Editing a nanobody against a DUF3426 domain from Cupriavidus

The site on this DUF3426 domain-containing protein from Cupriavidus posed a problem of mixed chemistry. Its strands carried greasy leucine, valine and phenylalanine side chains among arginines, and the neighboring helical surface added further charges. A binder had to cover the nonpolar patches without leaving buried polar groups unpaired. All structures and binding effects described here came from models, and none is an experimental result.

Target sequence: MPALRPWLEAACAPLGCRVPPARQLAALRIDGSQLQMPDAGADDYLLTMTLRNEGRALVALPAIELVLTDAQDRPVQRLVLTPADYLPAAQRTRDPDGATGLQAGAELPLQVRFRTRQAADNYRVSVFYP

Starting nanobody (VHH): QVQLVESGGGLVQAGGSLRLSCAASGFTFNIFSTHWYRQAPGKEREWVAAIYYFDDETHYADSVKGRFTISRDNAKNTVYLQMNSLKPEDTAVYYCNVRALTLDPSANHYWGQGTQVTVSA

Computed backbone of the complex, before any changes:
Amino acid sequence: MPALRPWLEAACAPLGCRVPPARQLAALRIDGSQLQMPDAGADDYLLTMTLRNEGRALVALPAIELVLTDAQDRPVQRLVLTPADYLPAAQRTRDPDGATGLQAGAELPLQVRFRTRQAADNYRVSVFYP
Amino acid sequence: QVQLVESGGGLVQAGGSLRLSCAASGFTFNIFSTHWYRQAPGKEREWVAAIYYFDDETHYADSVKGRFTISRDNAKNTVYLQMNSLKPEDTAVYYCNVRALTLDPSANHYWGQGTQVTVSA
Repeated sequence: MPALRPWLEAACAPLGCRVPPARQLAALRIDGSQLQMPDAGADDYLLTMTLRNEGRALVALPAIELVLTDAQDRPVQRLVLTPADYLPAAQRTRDPDGATGLQAGAELPLQVRFRTRQAADNYRVSVFYP
Repeated sequence: QVQLVESGGGLVQAGGSLRLSCAASGFTFNIFSTHWYRQAPGKEREWVAAIYYFDDETHYADSVKGRFTISRDNAKNTVYLQMNSLKPEDTAVYYCNVRALTLDPSANHYWGQGTQVTVSA
């Protein structure tokens, strides 16, 4: 229903209601990612990435799937993050579930730290709506 | 077998306190975070607080900041929500939600059954 969304928002505003952000995955782009792997014997990882809305509508914030892989691209661990896990502290204080969404053309840089002793050679990151 | 059991809910007068517990068992893999959510009748589920296991950093929704404290006890594998200065608006079923690193695609986010908190005026 993405073609109808601007019409729905226009109809809803004078009534004091709010149309939720669109669940429009095709609009979302991962604009750069990096996973900093720990030194030998350490276990701390840092994921950095930027999420961009390349669409024309306000979109819902997605879940992020991080998959750690071995040298043969086989999964060895998996972490699923929601906005409550990845939003910056300032935004999290005011909107912990990310309910306001991501505006058209906007970018959201994010950082996530975690620990695991599972050895990994590489990673994959993707977004989805649960 | 993974289980999360919330406890500590009940009926309390406004201004009172309750301490909720979320006891985790059967987790053989790393936990990333534990969150508390609540849901009042006729309303959507609302995020309340989180603790991140990397550094025990805590975060709170504006509606509970300064009144609620999330903490954990690693020896008991239990997360607590200390709720002070309770208001009738805090009345809800409270759920804990554990997020873990695992290959099981059905099990990255674990939910408990919920515990009822009722705050009378």

Residues were numbered sequentially along each chain, without an antibody numbering scheme. All edits were in the binder, and each variant was compared with the parent sequence, the highest-ranked design at that point.

The first variant was F54G/A100P. In CDR2, F54 had rested against target D44, R113, F114 and R115 and hydrogen bonded to R115 through its backbone, while A100 in CDR3 only grazed target R78 and L79. Predicted affinity decreased sharply, and the model found no reliable placement for the binder. Glycine removed a broad aromatic surface and proline restricted the CDR3 backbone, so either could have been responsible.

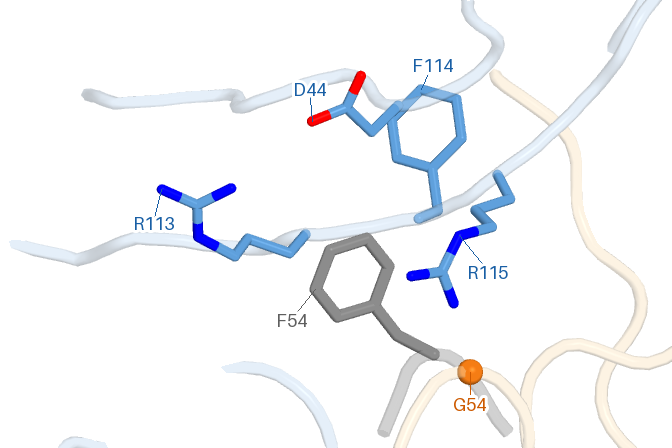
F54G near target D44, R113, F114 and R115, overlaid on the parent pose, with the old side chain gray, the new one orange and target residues blue. Throughout, dashed lines are the polar contacts of just the one model drawn; the description keeps to bonds found in a majority of the models.

T102P changed a CDR3 residue that had shared a backbone-to-backbone hydrogen bond with target R78. This variant ranked far lower, with no dependable binding geometry. Proline lacks an amide hydrogen and limits backbone angles, which may have prevented the loop from pairing with the target strand.

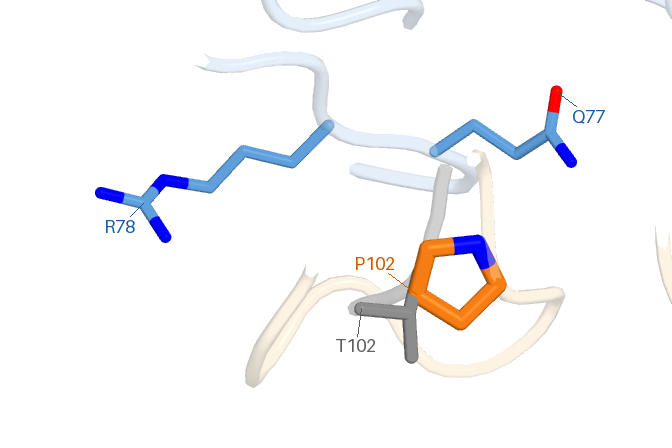
T102P beside target Q77 and R78.

N30L/T102G altered the same position along with N30 in CDR1, which had hydrogen bonded to target T116 and the backbone of R115. The result was a large predicted loss and an unresolved complex. A leucine side chain could not replace those bonds, and glycine may have loosened CDR3, but the two effects were not separated.

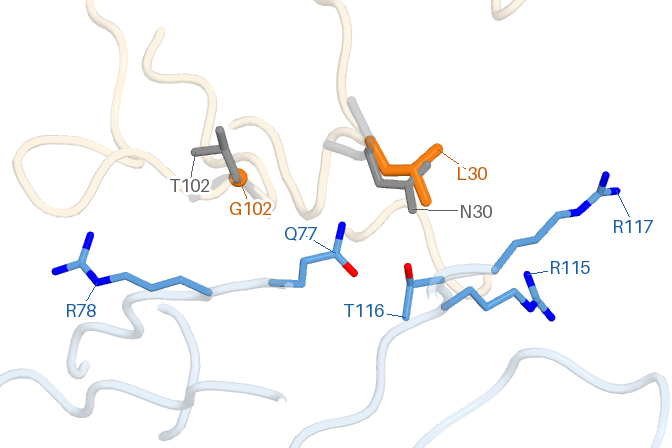
N30L/T102G with target Q77, R78, R115, T116 and R117.

Y53N replaced a CDR2 tyrosine that had only brushed target R115. The variant was predicted to bind much worse, and its placement was uncertain. So faint a contact did not explain the loss; the ring may have supported the binder's own loops.

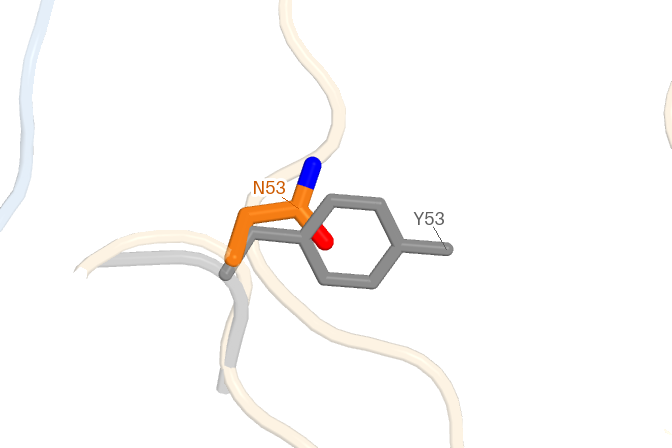
Y53N overlaid on the parent pose, with no target residue close enough to draw.

In F32Q/N108W, the CDR1 edit replaced a ring nestled against target L79, L81, D85, V112 and F114. N108 in CDR3 had hydrogen bonded to target R78, including its backbone, and lain against V80. The pair ranked far lower and gave no trustworthy complex. Polar glutamine seemed a poor match for the largely hydrophobic patch, although this variant alone could not distinguish that from the added bulk of tryptophan.

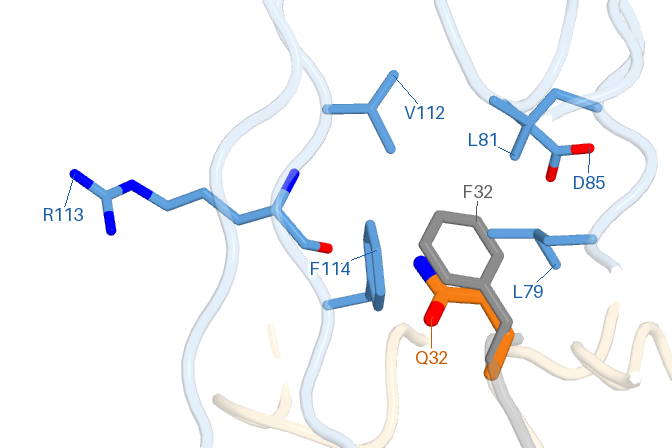
F32Q overlaid on the parent pose among target L79, L81, D85, V112, R113 and F114.

Y53F/A100K combined edits at two marginal contacts, Y53 near target R115 and A100 near target R78 and L79. It was expected to reduce affinity greatly, and the model did not settle on a docked arrangement. Lysine brought length and positive charge near an arginine-bearing strand, while phenylalanine removed a hydroxyl. The original contacts did not reveal which mattered.

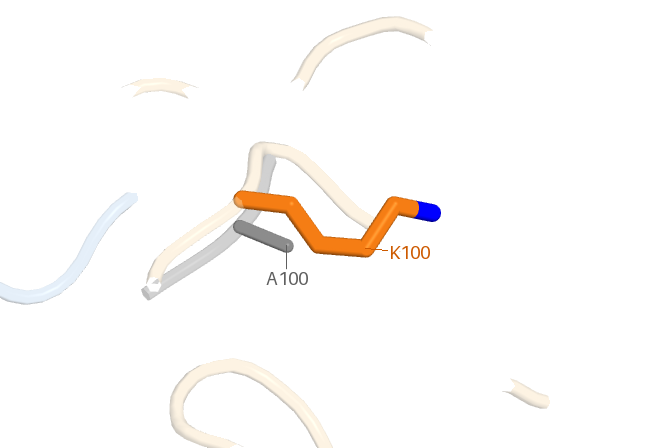
A100K, with no target residue near enough to be shown.

S33T added a methyl group to a CDR1 serine that had hydrogen bonded to target D85. A large predicted loss followed, leaving the binder's position in doubt. Because threonine kept a hydroxyl, the likely difficulty was fitting or orienting a branched side chain beside the aspartate.

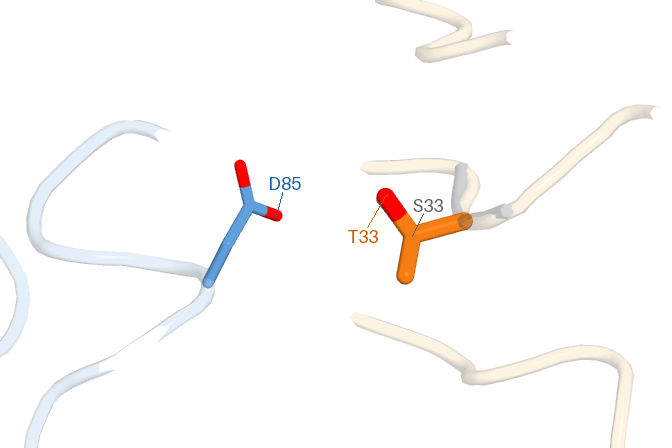
S33T next to target D85, superimposed on the parent pose.

R99F/T102I changed two CDR3 residues. R99 had hydrogen bonded to target T82 and lain against D85 in a salt bridge, and T102 had paired with the backbone of target R78. Predicted affinity decreased steeply, with no credible complex to inspect. Phenylalanine could supply neither of the arginine's polar interactions, a plausible cause, though isoleucine may also have contributed.

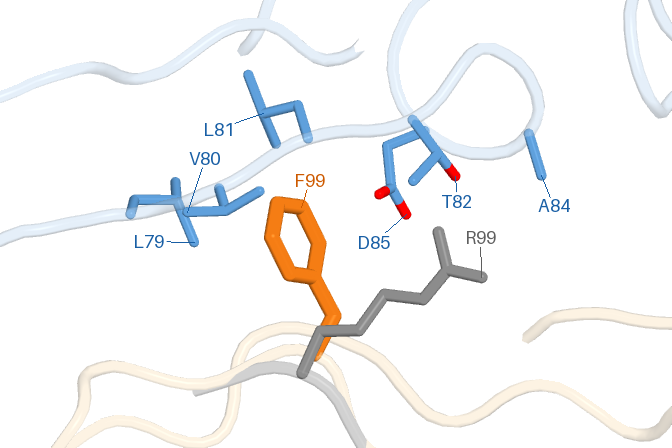
R99F superimposed on the parent pose near target L79, V80, L81, T82, A84 and D85.

F32M put a flexible nonpolar chain in place of the ring that contacted target L79, L81, D85, V112 and F114. On its own, this edit ranked far lower and left the docking uncertain. Hydrophobicity alone was apparently insufficient, and the patch seemed to favor the flat, rigid shape of phenylalanine.

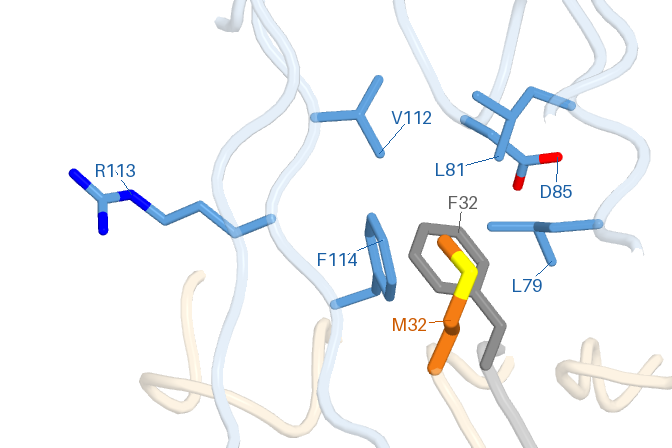
F32M among target L79, L81, D85, V112, R113 and F114.

F32Y/F54S edited two rings bordering target F114, with F32 on the L79 and L81 side and F54 toward R113 and R115. The variant was predicted to bind far worse and could not be placed reliably. Serine gave up most of the surface at position 54, and tyrosine brought a hydroxyl to a greasy patch. Either might have been costly.

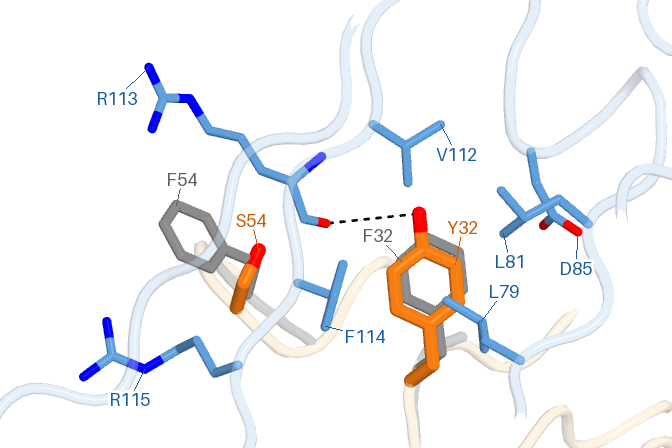
F32Y/F54S with target L79, L81, D85, V112, R113, F114 and R115.

For H59D/L101Y, H59 in CDR2 had leaned on target A89 and R92 and hydrogen bonded to R92, while L101 in CDR3 had contacted target Q77, L79, F114 and T116. This was another large predicted loss without a well-defined complex. Aspartate might have paired with R92 but offered less surface, and tyrosine may have been too large for the leucine's space.

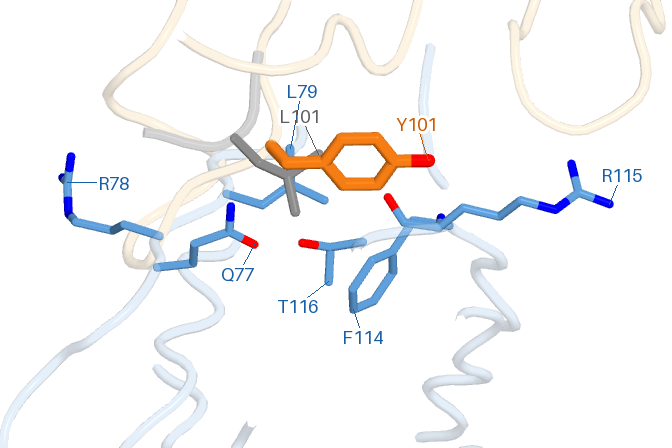
L101Y overlaid on the parent pose near target Q77, R78, L79, F114, R115 and T116.

N108W was then tested alone, replacing the asparagine that hydrogen bonded to target R78 and touched V80. Predicted affinity increased, and this variant became the parent sequence. The tryptophan lay over target V80 and T82, suggesting that broader surface coverage outweighed the lost hydrogen bonds. Elsewhere, binder Y52 exchanged its contacts with target R92 for a hydrogen bond to D85, binder D62 bonded to target T93, and binder P105 met target R78. Binder R99 sat less snugly against target D85 but kept its salt bridge. In hindsight, F32Q was the likely liability in the earlier pair.

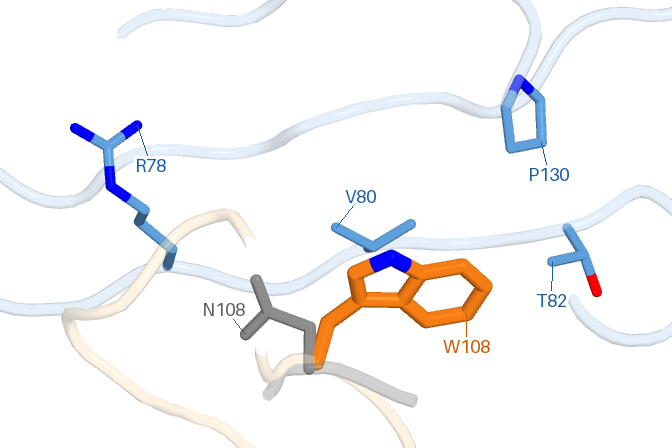
N108W with target R78, V80, T82 and P130.

L101I/L103P came next, both in CDR3. L101 had touched target Q77, L79, F114 and T116, and L103 had lain against target P75 and V76 with a backbone hydrogen bond to R78. The variant ranked higher, and both edits entered the parent sequence. I101 retained only Q77 and F114, P103 kept just the backbone bond, and binder T102 gained a backbone hydrogen bond to target Q77. Since side-chain contact shrank, the benefit may have come from a stiffer loop better aligned with the strand. Neither edit could be credited alone.

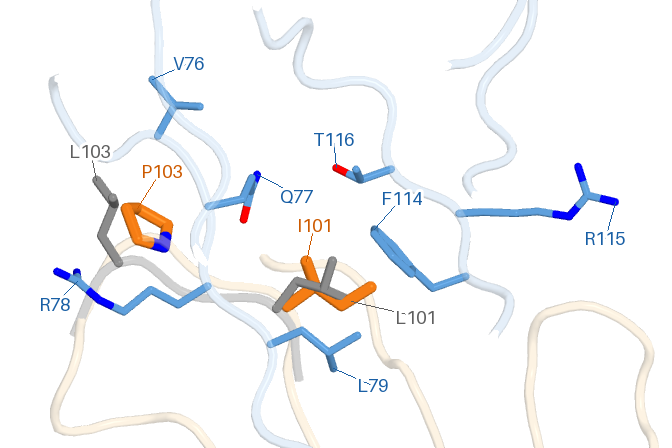
L101I/L103P along target V76, Q77, R78, L79, F114, R115 and T116.

F32L/P103F replaced the ring on the target L79, L81, V112 and F114 patch and the proline whose backbone bonded to target R78. It was expected to reduce affinity substantially. L32 only skimmed target V80, L81, D85, R113 and F114, while F103 reached target V76 but lost the R78 bond. The bond from binder T102 to target Q77 also disappeared. Contacts gained by binder S33, Y52 and I101, with target D85, R92 and L79 respectively, evidently did not compensate. An underfilled patch and weaker backbone pairing were both plausible causes.

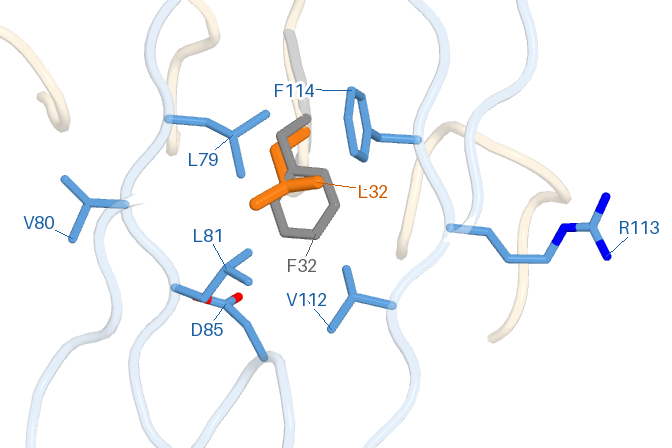
F32L near target L79, V80, L81, D85, V112, R113 and F114.

In Y52Q/D104P, Y52 of CDR2 had hydrogen bonded to the target A84 backbone and to D85, against which it also rested. D104 of CDR3 had made no persistent target contact. The pair produced a predicted gain and was carried into the parent sequence. Q52 bonded to the backbone of target D85, and P104 settled against target P75, Q77 and R78. Binder S33 regained its bond to target D85, binder H35 contacted target A84, and the backbone of binder Y60 bonded to target T93, while the T102 bond to target Q77 and the P105 contact with target R78 were lost. Proline may have added useful surface and rigidity, and glutamine may have eased crowding near D85, but their shares remained unknown.

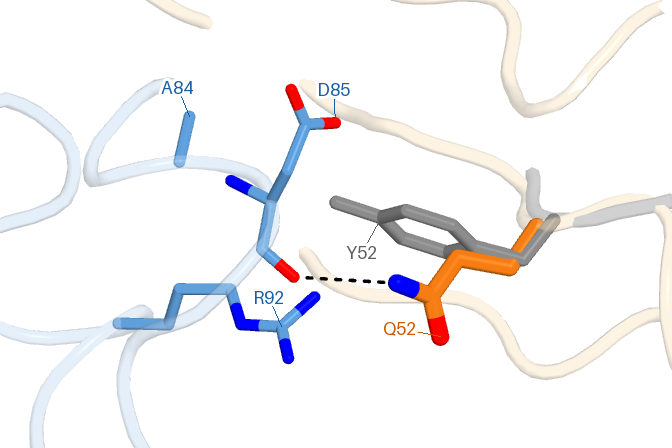
Y52Q beside target A84, D85 and R92.

F32Y/S33G changed adjacent CDR1 residues, the ring on the hydrophobic patch and the serine bonded to target D85. This variant ranked lower. Y32 kept the same target neighbors as phenylalanine, but G33 made no lasting contact, and binder Y60 lost its backbone bond to target T93. The missing serine hydroxyl was a reasonable explanation, although a cost from the tyrosine hydroxyl could not be excluded.

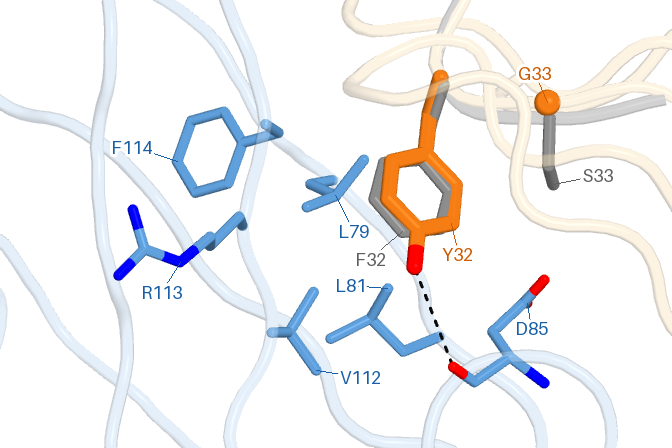
F32Y/S33G with target L79, L81, D85, V112, R113 and F114.

S33R/S106Y replaced that same partner of target D85 together with a CDR3 serine in light contact with target R78. Predicted affinity decreased greatly, and no convincing complex emerged. Arginine offered a complementary charge but probably needed too much room, consistent with the S33T result. The tyrosine's effect was not isolated.

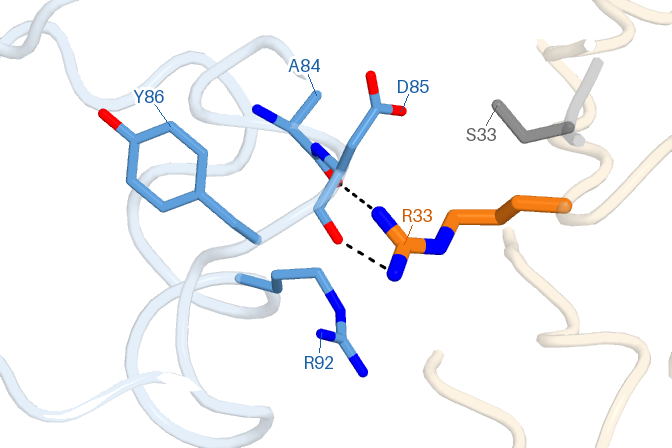
S33R near target A84, D85, Y86 and R92.

In N30R/R99L, N30 had touched and hydrogen bonded to target T116, and R99 had supplied the hydrogen bond to target T82 and the salt bridge to D85. The variant was predicted to bind far worse, with its orientation unresolved. Leucine, like phenylalanine before it, could not pair with the aspartate, and the new arginine may have been repelled by target R115 and R117. The two edits could not be disentangled.

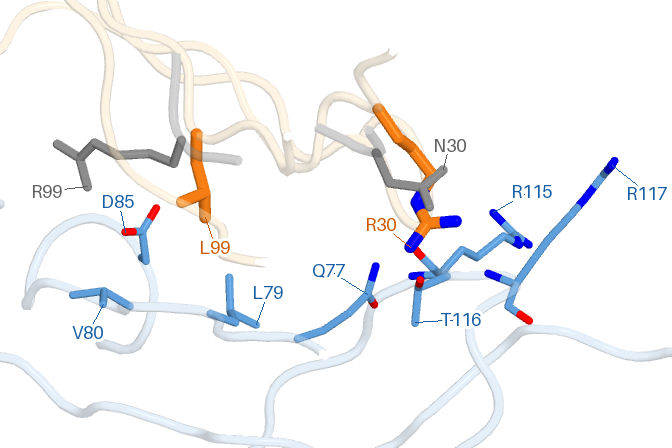
N30R/R99L overlaid on the parent pose with target Q77, L79, V80, D85, R115, T116 and R117.

The best design overall carried Y52Q/L101I/L103P/D104P/N108W. It ranked far higher than the starting nanobody, and its modelled interface was well defined.

Final sequence: QVQLVESGGGLVQAGGSLRLSCAASGFTFNIFSTHWYRQAPGKEREWVAAIQYFDDETHYADSVKGRFTISRDNAKNTVYLQMNSLKPEDTAVYYCNVRAITPPPSAWHYWGQGTQVTVSA

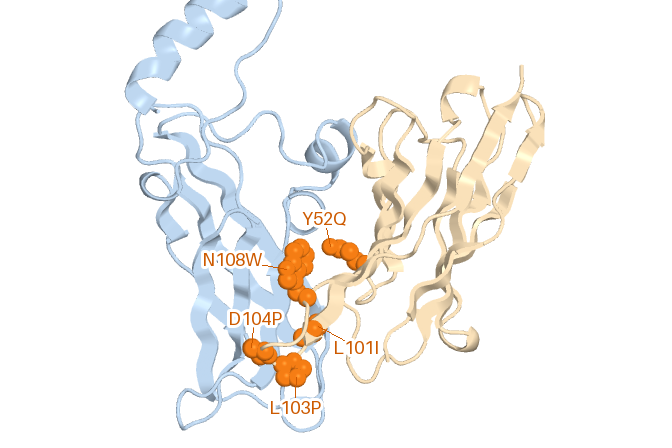
The final complex, with the target pale blue, the binder pale orange and side chains that differ from the start shown as orange spheres.

Taken together, the predictions favored phenylalanine at binder position 32 over target L79, L81, V112 and F114, and tryptophan at 108 over target V80 and T82. Around target D85 they favored a polar set of binder residues: a small serine at 33, the unedited H35, a positively charged arginine at 99 and glutamine at 52. Along target P75 to R78, they favored a CDR3 that kept T102 for backbone pairing, with isoleucine at 101 and prolines at 103 and 104. The edits at 52, 101, 103 and 104 were supported only as pairs. The interface also retained binder F54 against target R113 to R115, N30 bonded to target T116 and H59 against target R92, with framework W47 on target P96 and framework Y60 and D62 bonded to target T93.

The clearest changes to avoid, each a large predicted loss on its own, were methionine at 32, threonine at 33, proline at 102 and asparagine at 53, despite that tyrosine's minimal target contact. Paired edits also argued, less directly, against any nonaromatic residue at 32, shrinking F54, replacing N30 or removing the charge at 99.